# Reshaping a minibinder for a jacalin-type lectin

The target was a jacalin-type lectin domain-containing protein from the grass family, Poaceae.

Target sequence: MATSLKKHGPHGCNEGSAFDVEPSKPPKTLTNINIWSNDGPDGKINAISFNYIDNNGDEVQKGTYGKEAGTKHSIPIGQGEYLTNISGYICPCISALNFKTSKNKPYGQFGKFPNTGDTSFVIDVDQDSIVALFGRYDDQIRAIGASSGPRLDQ

Starting binder: DEDEEKKEELFKLMQKAAKAAEKGDDEEFEKYIAEYLEYVEKVPDDAEIFELLYYSLIKYAERLRQ

The predicted pose of the binder on its target:
């Protein structure tokens, strides 16, 4: 039985091209995220990719969106673990990202060191699970959003 | 509010430490790092976030030395 997904965001700017999952491959379980970033005072989020298991049990690889430059960071989402929080900063496009799982494992901060006056954002899905990402990109990530659903046993 | 002012001070200290590292000024870097860590104790509800930023700052400084 298909579950409804809830969209959060996107946060960032309207530059670049949109990305999202294909309607024919609805996400069920997120399995990993990769982030490429320059980390520091002038940092940025260069690229993102992610994998999920769809409702048919098939692995779907999305991305890489952006330029694979800087440091690569990997966020594995294991069995019984769920991505629950994405946060970061906007200046005026996405400039920094953090991730947190249901096991309270934080990942980040990636990208630009924040300054006073930078706008923050939070996507928190409470007791649900983030199962896919969407947003905008060109040679860097411009906006990020998340699609969430119920936690399904893995 | 009071918590927002404290967060703004931590951001300022982080930026000052990063700039000191860029200049290769070890004495200034150590000063701002010490102030940053001391000030994090004043924001216990957000300590995890600022500890992550601290580790990012240390990694940044290490990369500049290479």
């Amino acid at each position: 039985m298909a579950t409804s997904l809830k969209k959060h965001g996107p946060h960032g700017c309207n530059e670049g091209s949109a990305f999202d999952v294909e309607p024919s491959k609805p996400p069920k379980t997120l399995t990993n995220i990769n982030i490429w970033s320059n980390d520091g005072p002038d940092g940025k989020i260069n690229a993102i990719s992610f994998n999920y298991i769809d409702n048919n049990g098939d692995e779907v690889q999305k991305g890489t969106y952006g330029k694979e430059a800087g440091t690569k960071h990997s966020i594995p989402i294991g069995q019984g673990e769920y991505l629950t929080n994405i946060s970061g900063y906007i200046c005026p496009c996405i400039s920094a990202l953090n991730f947190k799982t249901s096991k309270n494992k934080p990942y980040g901060q990636f990208g630009k060191f924040p300054n006073t006056g930078d706008t923050s954002f939070v996507i928190d899905v409470d007791q649900d699970s983030i199962v896919a990402l969407f947003g905008r990109y060109d040679d860097q990530i411009r906006a990020i959003g998340a699609s969430s659903g119920p936690r399904l046993d893995q | 509010d009071e918590d927002e002012e404290k967060k703004e001070e931590l951001f300022k200290l982080m930026q000052k430490a990063a700039k000191a590292a860029e200049k290769g000024d070890d004495e200034e870097f150590e000063k701002y790092i010490a102030e940053y860590l001391e000030y994090v104790e004043k924001v216990p509800d957000d300590a995890e976030i600022f500890e992550l930023l601290y580790y990012s700052l240390i990694k940044y400084a290490e990369r500049l030395r290479q």

All structures and changes in binding described here were computed predictions, not lab measurements.

## Helix 1 and the target's loops

The first design carried K12→Y in helix 1, and its predicted interaction kept about the strength of the starting binder's. The lysine had only grazed the target's T116, and the tyrosine found no lasting partner. Although the binder's F11 gained a contact with target N115, the swap was not kept.

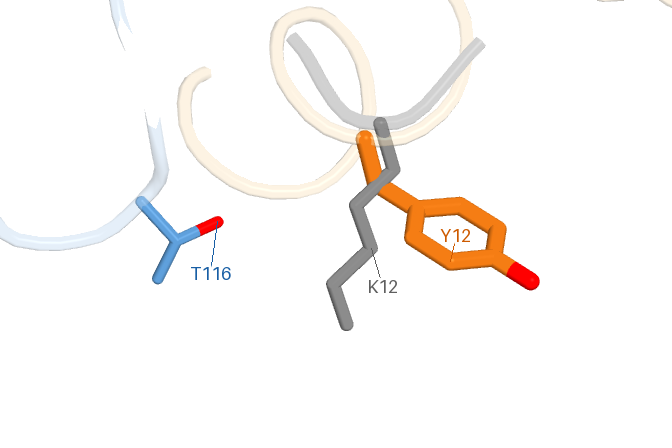
K12→Y beside target T116, with the old side chain in gray, the new one in orange and the target in blue. Here and below, any dashes link polar atoms that lie close in one sampled model; a bond that most other predictions lack is treated as absent in the text.

## Helix 3 and the surface around target P41 and F113

With E22→Y/Y60→I, predicted binding went down sharply. In helix 3, Y60 had rested against the target's G40, P41 and F113, while E22 in helix 1 had just brushed P41. The variant could not be placed reliably on the target, and either swap might have been responsible.

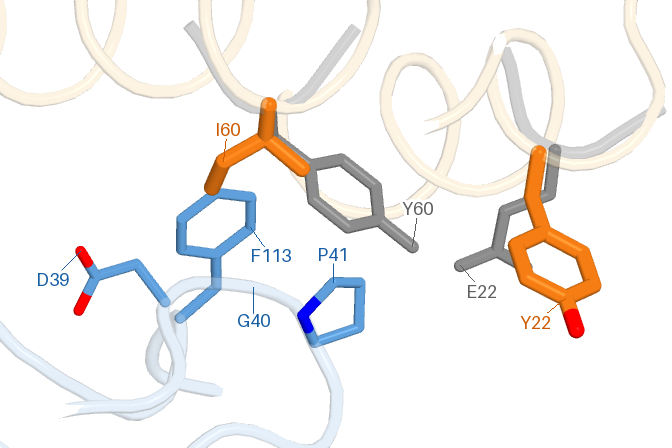
E22→Y/Y60→I laid onto the earlier design's pose, with target D39, G40, P41 and F113.

When the binder acquired Y60→L alone, the modelled complex was far less stable, and its arrangement became uncertain. Leucine is hydrophobic, but it lacks the broad, flat ring that can lie against glycine, proline and phenylalanine. This suggested that hydrophobicity alone was not enough at position 60.

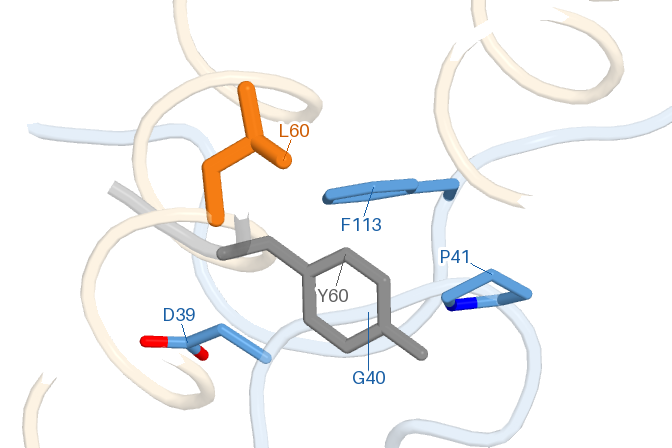
Y60→L laid onto the earlier pose, facing target D39, G40, P41 and F113.

The predicted interaction of the L52→V/Y60→A design lost a great deal of strength, with no trustworthy bound position. Both swaps shortened helix 3 side chains: L52 had lain against target P106 and G108, and alanine left only a methyl group where Y60's ring had reached out. Lost packing was a plausible cause.

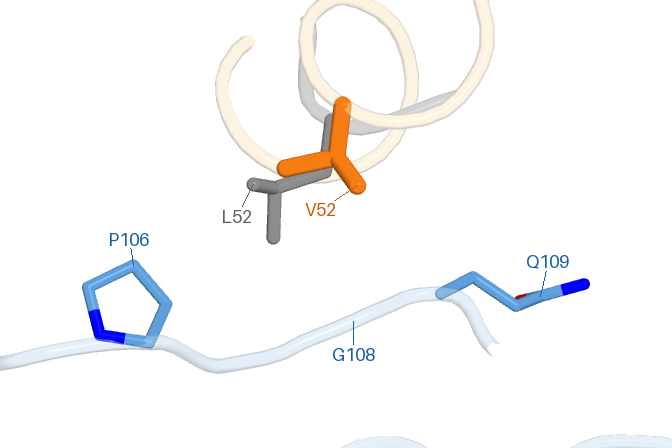
L52→V laid onto the earlier pose, near target P106, G108 and Q109.

With E22→D, predicted binding stayed about where it was. Aspartate kept the negative charge but gave up the faint touch on target P41. Elsewhere, binder F11 and M14 picked up target N115 and P114 respectively, while binder S56 lost its contact with target F113. The starting binder remained the best design so far.

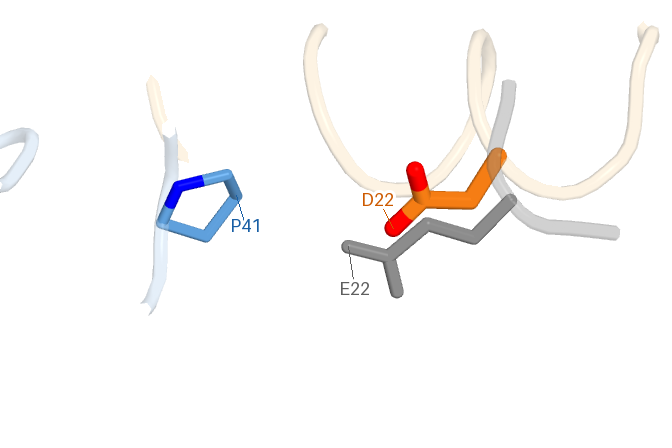
E22→D next to target P41.

Once the binder took on Y60→D, the complex was predicted to be much less stable. No dependable structure emerged, but a short, charged side chain that favors water seemed a poor substitute for a ring against the target's nonpolar P41 and F113.

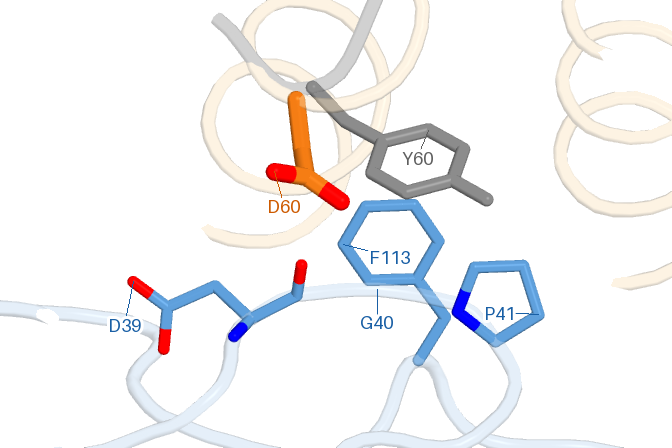
Y60→D laid onto the earlier pose, among target D39, G40, P41 and F113.

## The hydrophobic contacts of helices 1 and 3

The L52→F/L57→Q design made a far weaker predicted interaction and had no clear placement on the target. Phenylalanine may have been too bulky where L52 met target P106 and G108. L57 had only skimmed target F113, but a polar glutamine there could have disturbed the binder's own packing. The two effects could not be separated.

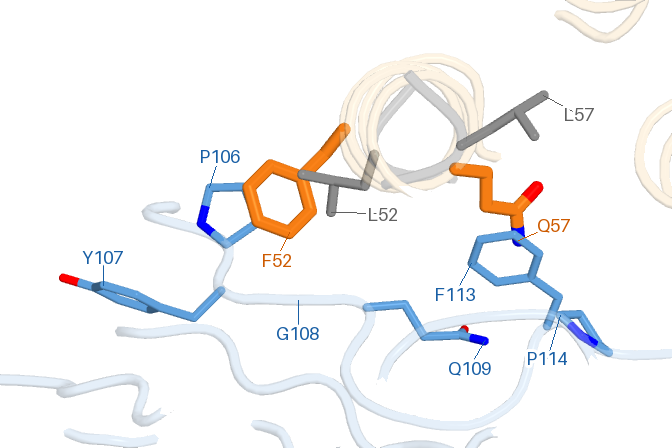
L52→F/L57→Q laid onto the earlier pose, with target P106 through Q109, F113 and P114.

Making F11→K/Y60→F sent predicted binding steeply down and left the bound geometry unresolved. In helix 1, F11 had nestled against target Y89 and P114, where lysine would bring a charge to a largely nonpolar contact. Position 60 lost only its hydroxyl, but with F11 also gone, this design could not show whether that hydroxyl mattered.

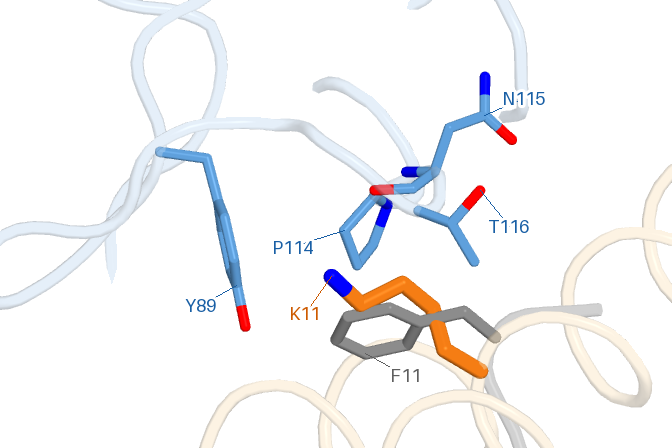
F11→K laid onto the earlier pose, beside target Y89, P114, N115 and T116.

Given F11→L/Y60→E, the binder formed a far less stable modelled complex, again without a reliable fit. The swaps removed both the ring facing target Y89 and P114 and the ring facing P41 and F113. Glutamate probably shared aspartate's difficulty at position 60, though the leucine could have contributed. The starting binder was still the best design so far.

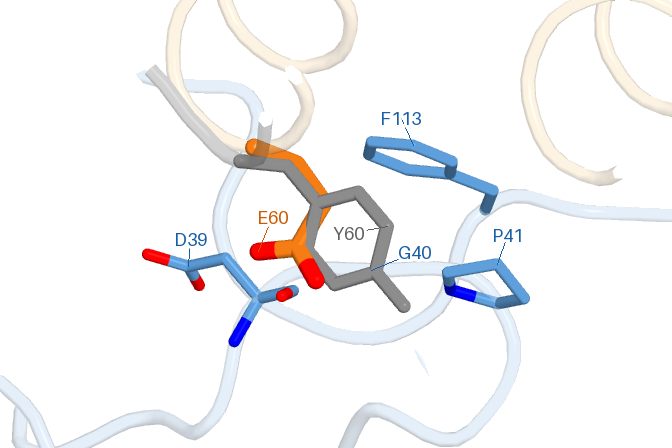
Y60→E with target D39, G40, P41 and F113.

## Polar positions around the interface

The predicted interaction of the K59→R design gained strength over the starting binder's. This helix 3 lysine had made no steady contact, whereas arginine hydrogen-bonded to the backbone of target Q109. Its long side chain ends in a flat group rich in hydrogen-bond donors, which likely suited the exposed loop backbone.

Nearby, binder F11 gained packing against target N115 as binder Q15 lost it, and binder S56 lost its contact with target F113. This became the best design so far.

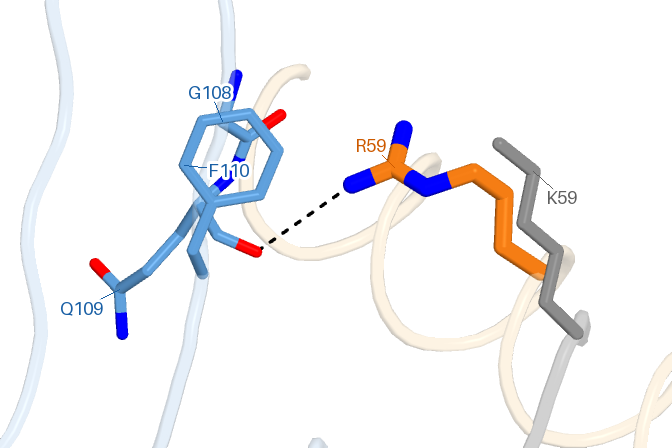
K59→R alongside target G108, Q109 and F110.

Adding A47→K left predicted binding essentially unchanged. Neither residue engaged the target from this spot early in helix 3, so the new charge apparently had nothing to work with. The swap was not carried forward.

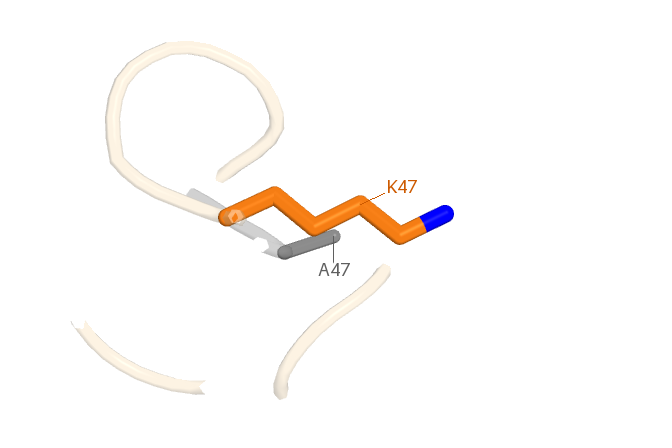
A47→K, with no target residue close enough to be drawn.

When the binder acquired Q15→N/S56→A, the modelled complex became more stable. In helix 1, the shorter asparagine preserved glutamine's hydrogen bonds to target N115 and the backbone of P114. In helix 3, alanine gave up serine's bond to the backbone of target Q109 and only lightly touched Q109 and F113.

The contacts did not explain the gain. Alanine favors helices, and R59's bond to target Q109 may have made the serine dispensable, but neither swap was tested alone. Both were kept.

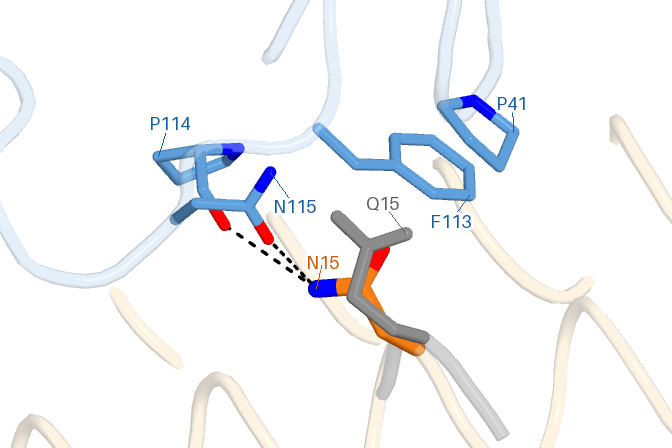
Q15→N near target P41, F113, P114 and N115.

The E22→V design lost much of its predicted strength against the best design so far. The glancing contact with target P41 disappeared, and binder Y60 lost a contact it had by then made with target D39. These changes seemed small for such a drop. Since aspartate had been tolerated earlier, position 22 may have preferred an acidic or at least polar side chain.

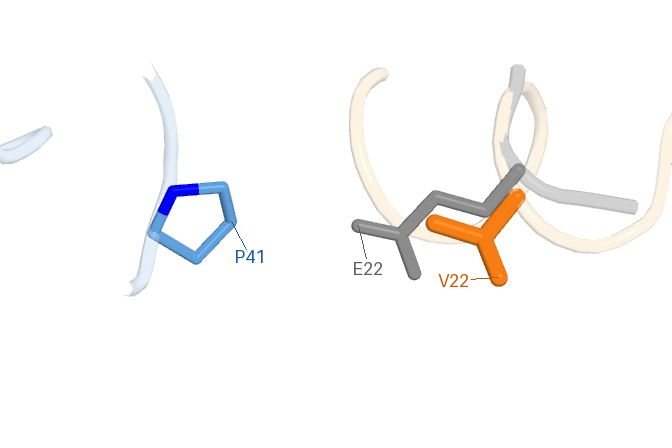
E22→V next to target P41.

## The target's strands and the neighboring loop

With E35→Q/L52→M, predicted binding went up. Methionine retained leucine's contacts with target P106 and G108 and added Y107. An unbranched, flexible chain may have followed this surface better than the valine or phenylalanine in earlier pairs. Position 35, in helix 2, had no steady target contact before or after, though an indirect effect remained possible. Both swaps joined the best design so far.

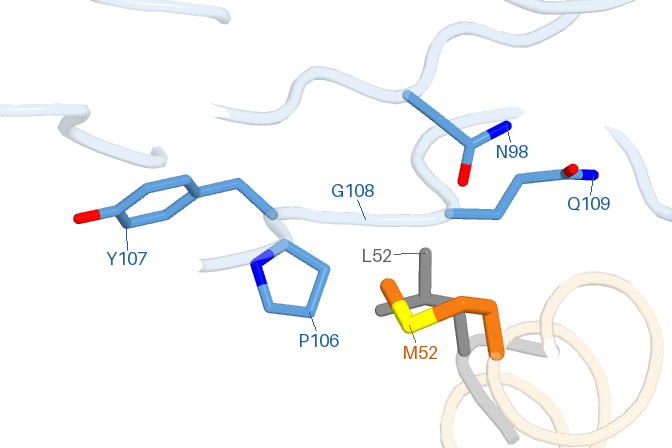
L52→M against target N98, P106, Y107, G108 and Q109.

After L10→A/F11→L, the complex was predicted to be less stable. F11 had spanned target Y89, P114 and N115, but leucine reached only P114. Its helix 1 neighbor at position 10 stayed off the target, while binder K12 gained a contact with target T116. Losing the ring's breadth was the likelier cause, although the alanine could have loosened the binder's fold.

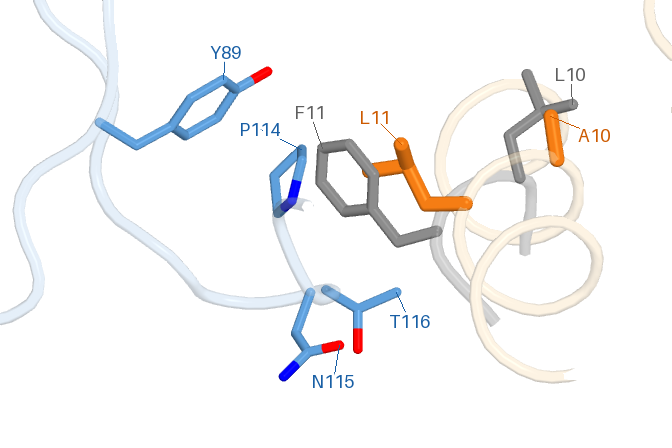
L10→A/F11→L with target Y89, P114, N115 and T116.

The interaction made by I49→M/L57→I also lost predicted strength. Before and after, these helix 3 positions made only marginal contact, 49 with target Y89 and 57 with target F113. Binder F11, M14 and A56 actually gained contacts with target T116, P114 and F113 respectively, so the interface offered no clear explanation. Isoleucine branches close to the backbone and may have suited the helix less well. The pair was dropped.

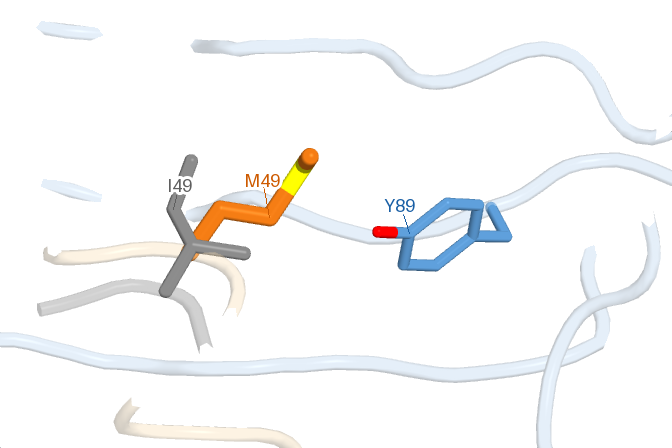
I49→M beside target Y89.

Making M14→A/I49→M raised predicted binding. This time M49 settled against target Y89, while position 14 in helix 1 let go of target F113. Binder F11, M52 and L53 gained contacts with target T116, N98 and F113 respectively. In exchange, binder N15 lost its hydrogen bond to the target's P114 backbone, A18 lost target P41, and L53 lost target Q109.

The smaller residue at 14 may have let the helices reseat on the target. Because M49 had appeared in both a losing and a winning pair, it could not take the credit alone. Both swaps were carried forward.

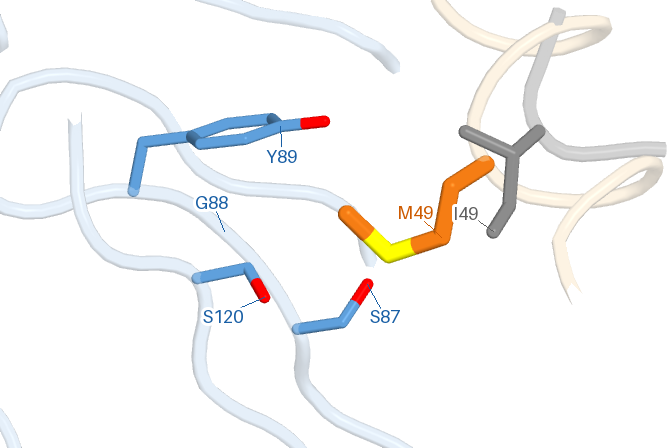
I49→M with target S87, G88, Y89 and S120.

## The start of helix 1 and target T116

With E8→K, the modelled complex was about as stable as before. Lysine leaned on target T116 as glutamate had, and binder M49 added a contact with target G88. The contact at position 8 therefore seemed indifferent to the sign of the charge. The swap was not kept.

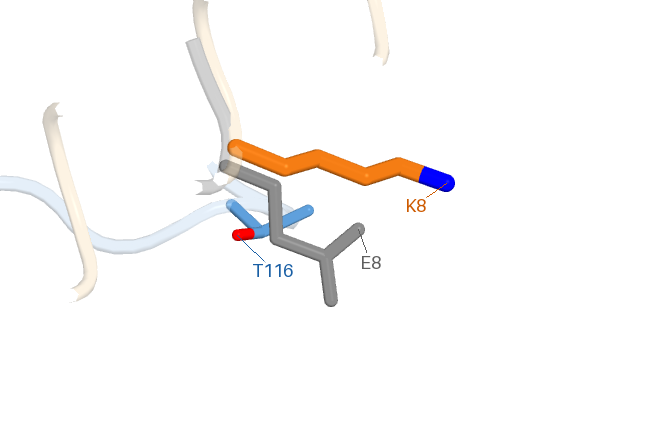
E8→K beside target T116.

The E8→K/D46→E design roughly matched the predicted strength of the best design so far. K8 again met target T116, and position 46, in a binder loop, had no steady partner with either acid. Binder N15 gained a hydrogen bond to target N115, and M49 reached target S87 and G88. These extra contacts brought no clear benefit, and neither swap was retained.

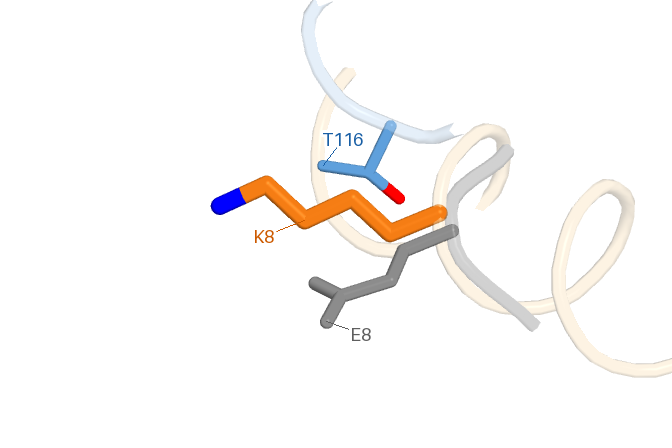
E8→K, from the E8→K/D46→E design, with target T116.

## What this target wants from a binder

The best design overall carried M14→A/Q15→N/E35→Q/I49→M/L52→M/S56→A/K59→R. It was predicted to bind far better than the start, with a confidently modelled interface.

Final sequence: DEDEEKKEELFKLANKAAKAAEKGDDEEFEKYIAQYLEYVEKVPDDAEMFEMLYYALIRYAERLRQ

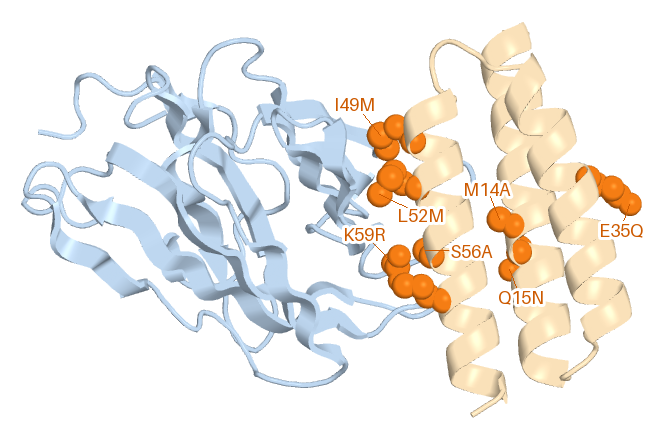
The whole final complex, with the target in pale blue, the binder in pale orange and side chains that differ from the start as orange spheres.

The predictions favored aromatic rings at binder positions 60 and 11. Y60 covered target D39, G40, P41 and F113, and every design replacing it fared far worse, including the single swaps to leucine and aspartate. F11 covered target Y89 and P114 through T116, though its replacements were only tested in pairs.

They also favored nonpolar side chains across the rest of the face. Binder A18, L53, A56 and L57 gathered around target F113. Flexible methionines reached the target's strands, M49 at Y89 and M52 at N98 and P106. Both arrived with other swaps, and M49 was part of an improvement only alongside a small residue at 14.

Among polar contacts, the models favored arginine aimed at loop backbone. R59, the only swap to improve predicted binding by itself, ended up hydrogen-bonded to target G108 and Q109. Binder R63 bonded to the backbone of target D39, and binder E48 formed a salt bridge with target K100, although neither position was varied.

Charge changes at binder positions 8 and 47 made little predicted difference. The changes to avoid were removing the ring at 60, trading the acid at 22 for valine and, on less direct evidence, replacing F11 or L57 or putting valine or phenylalanine at 52.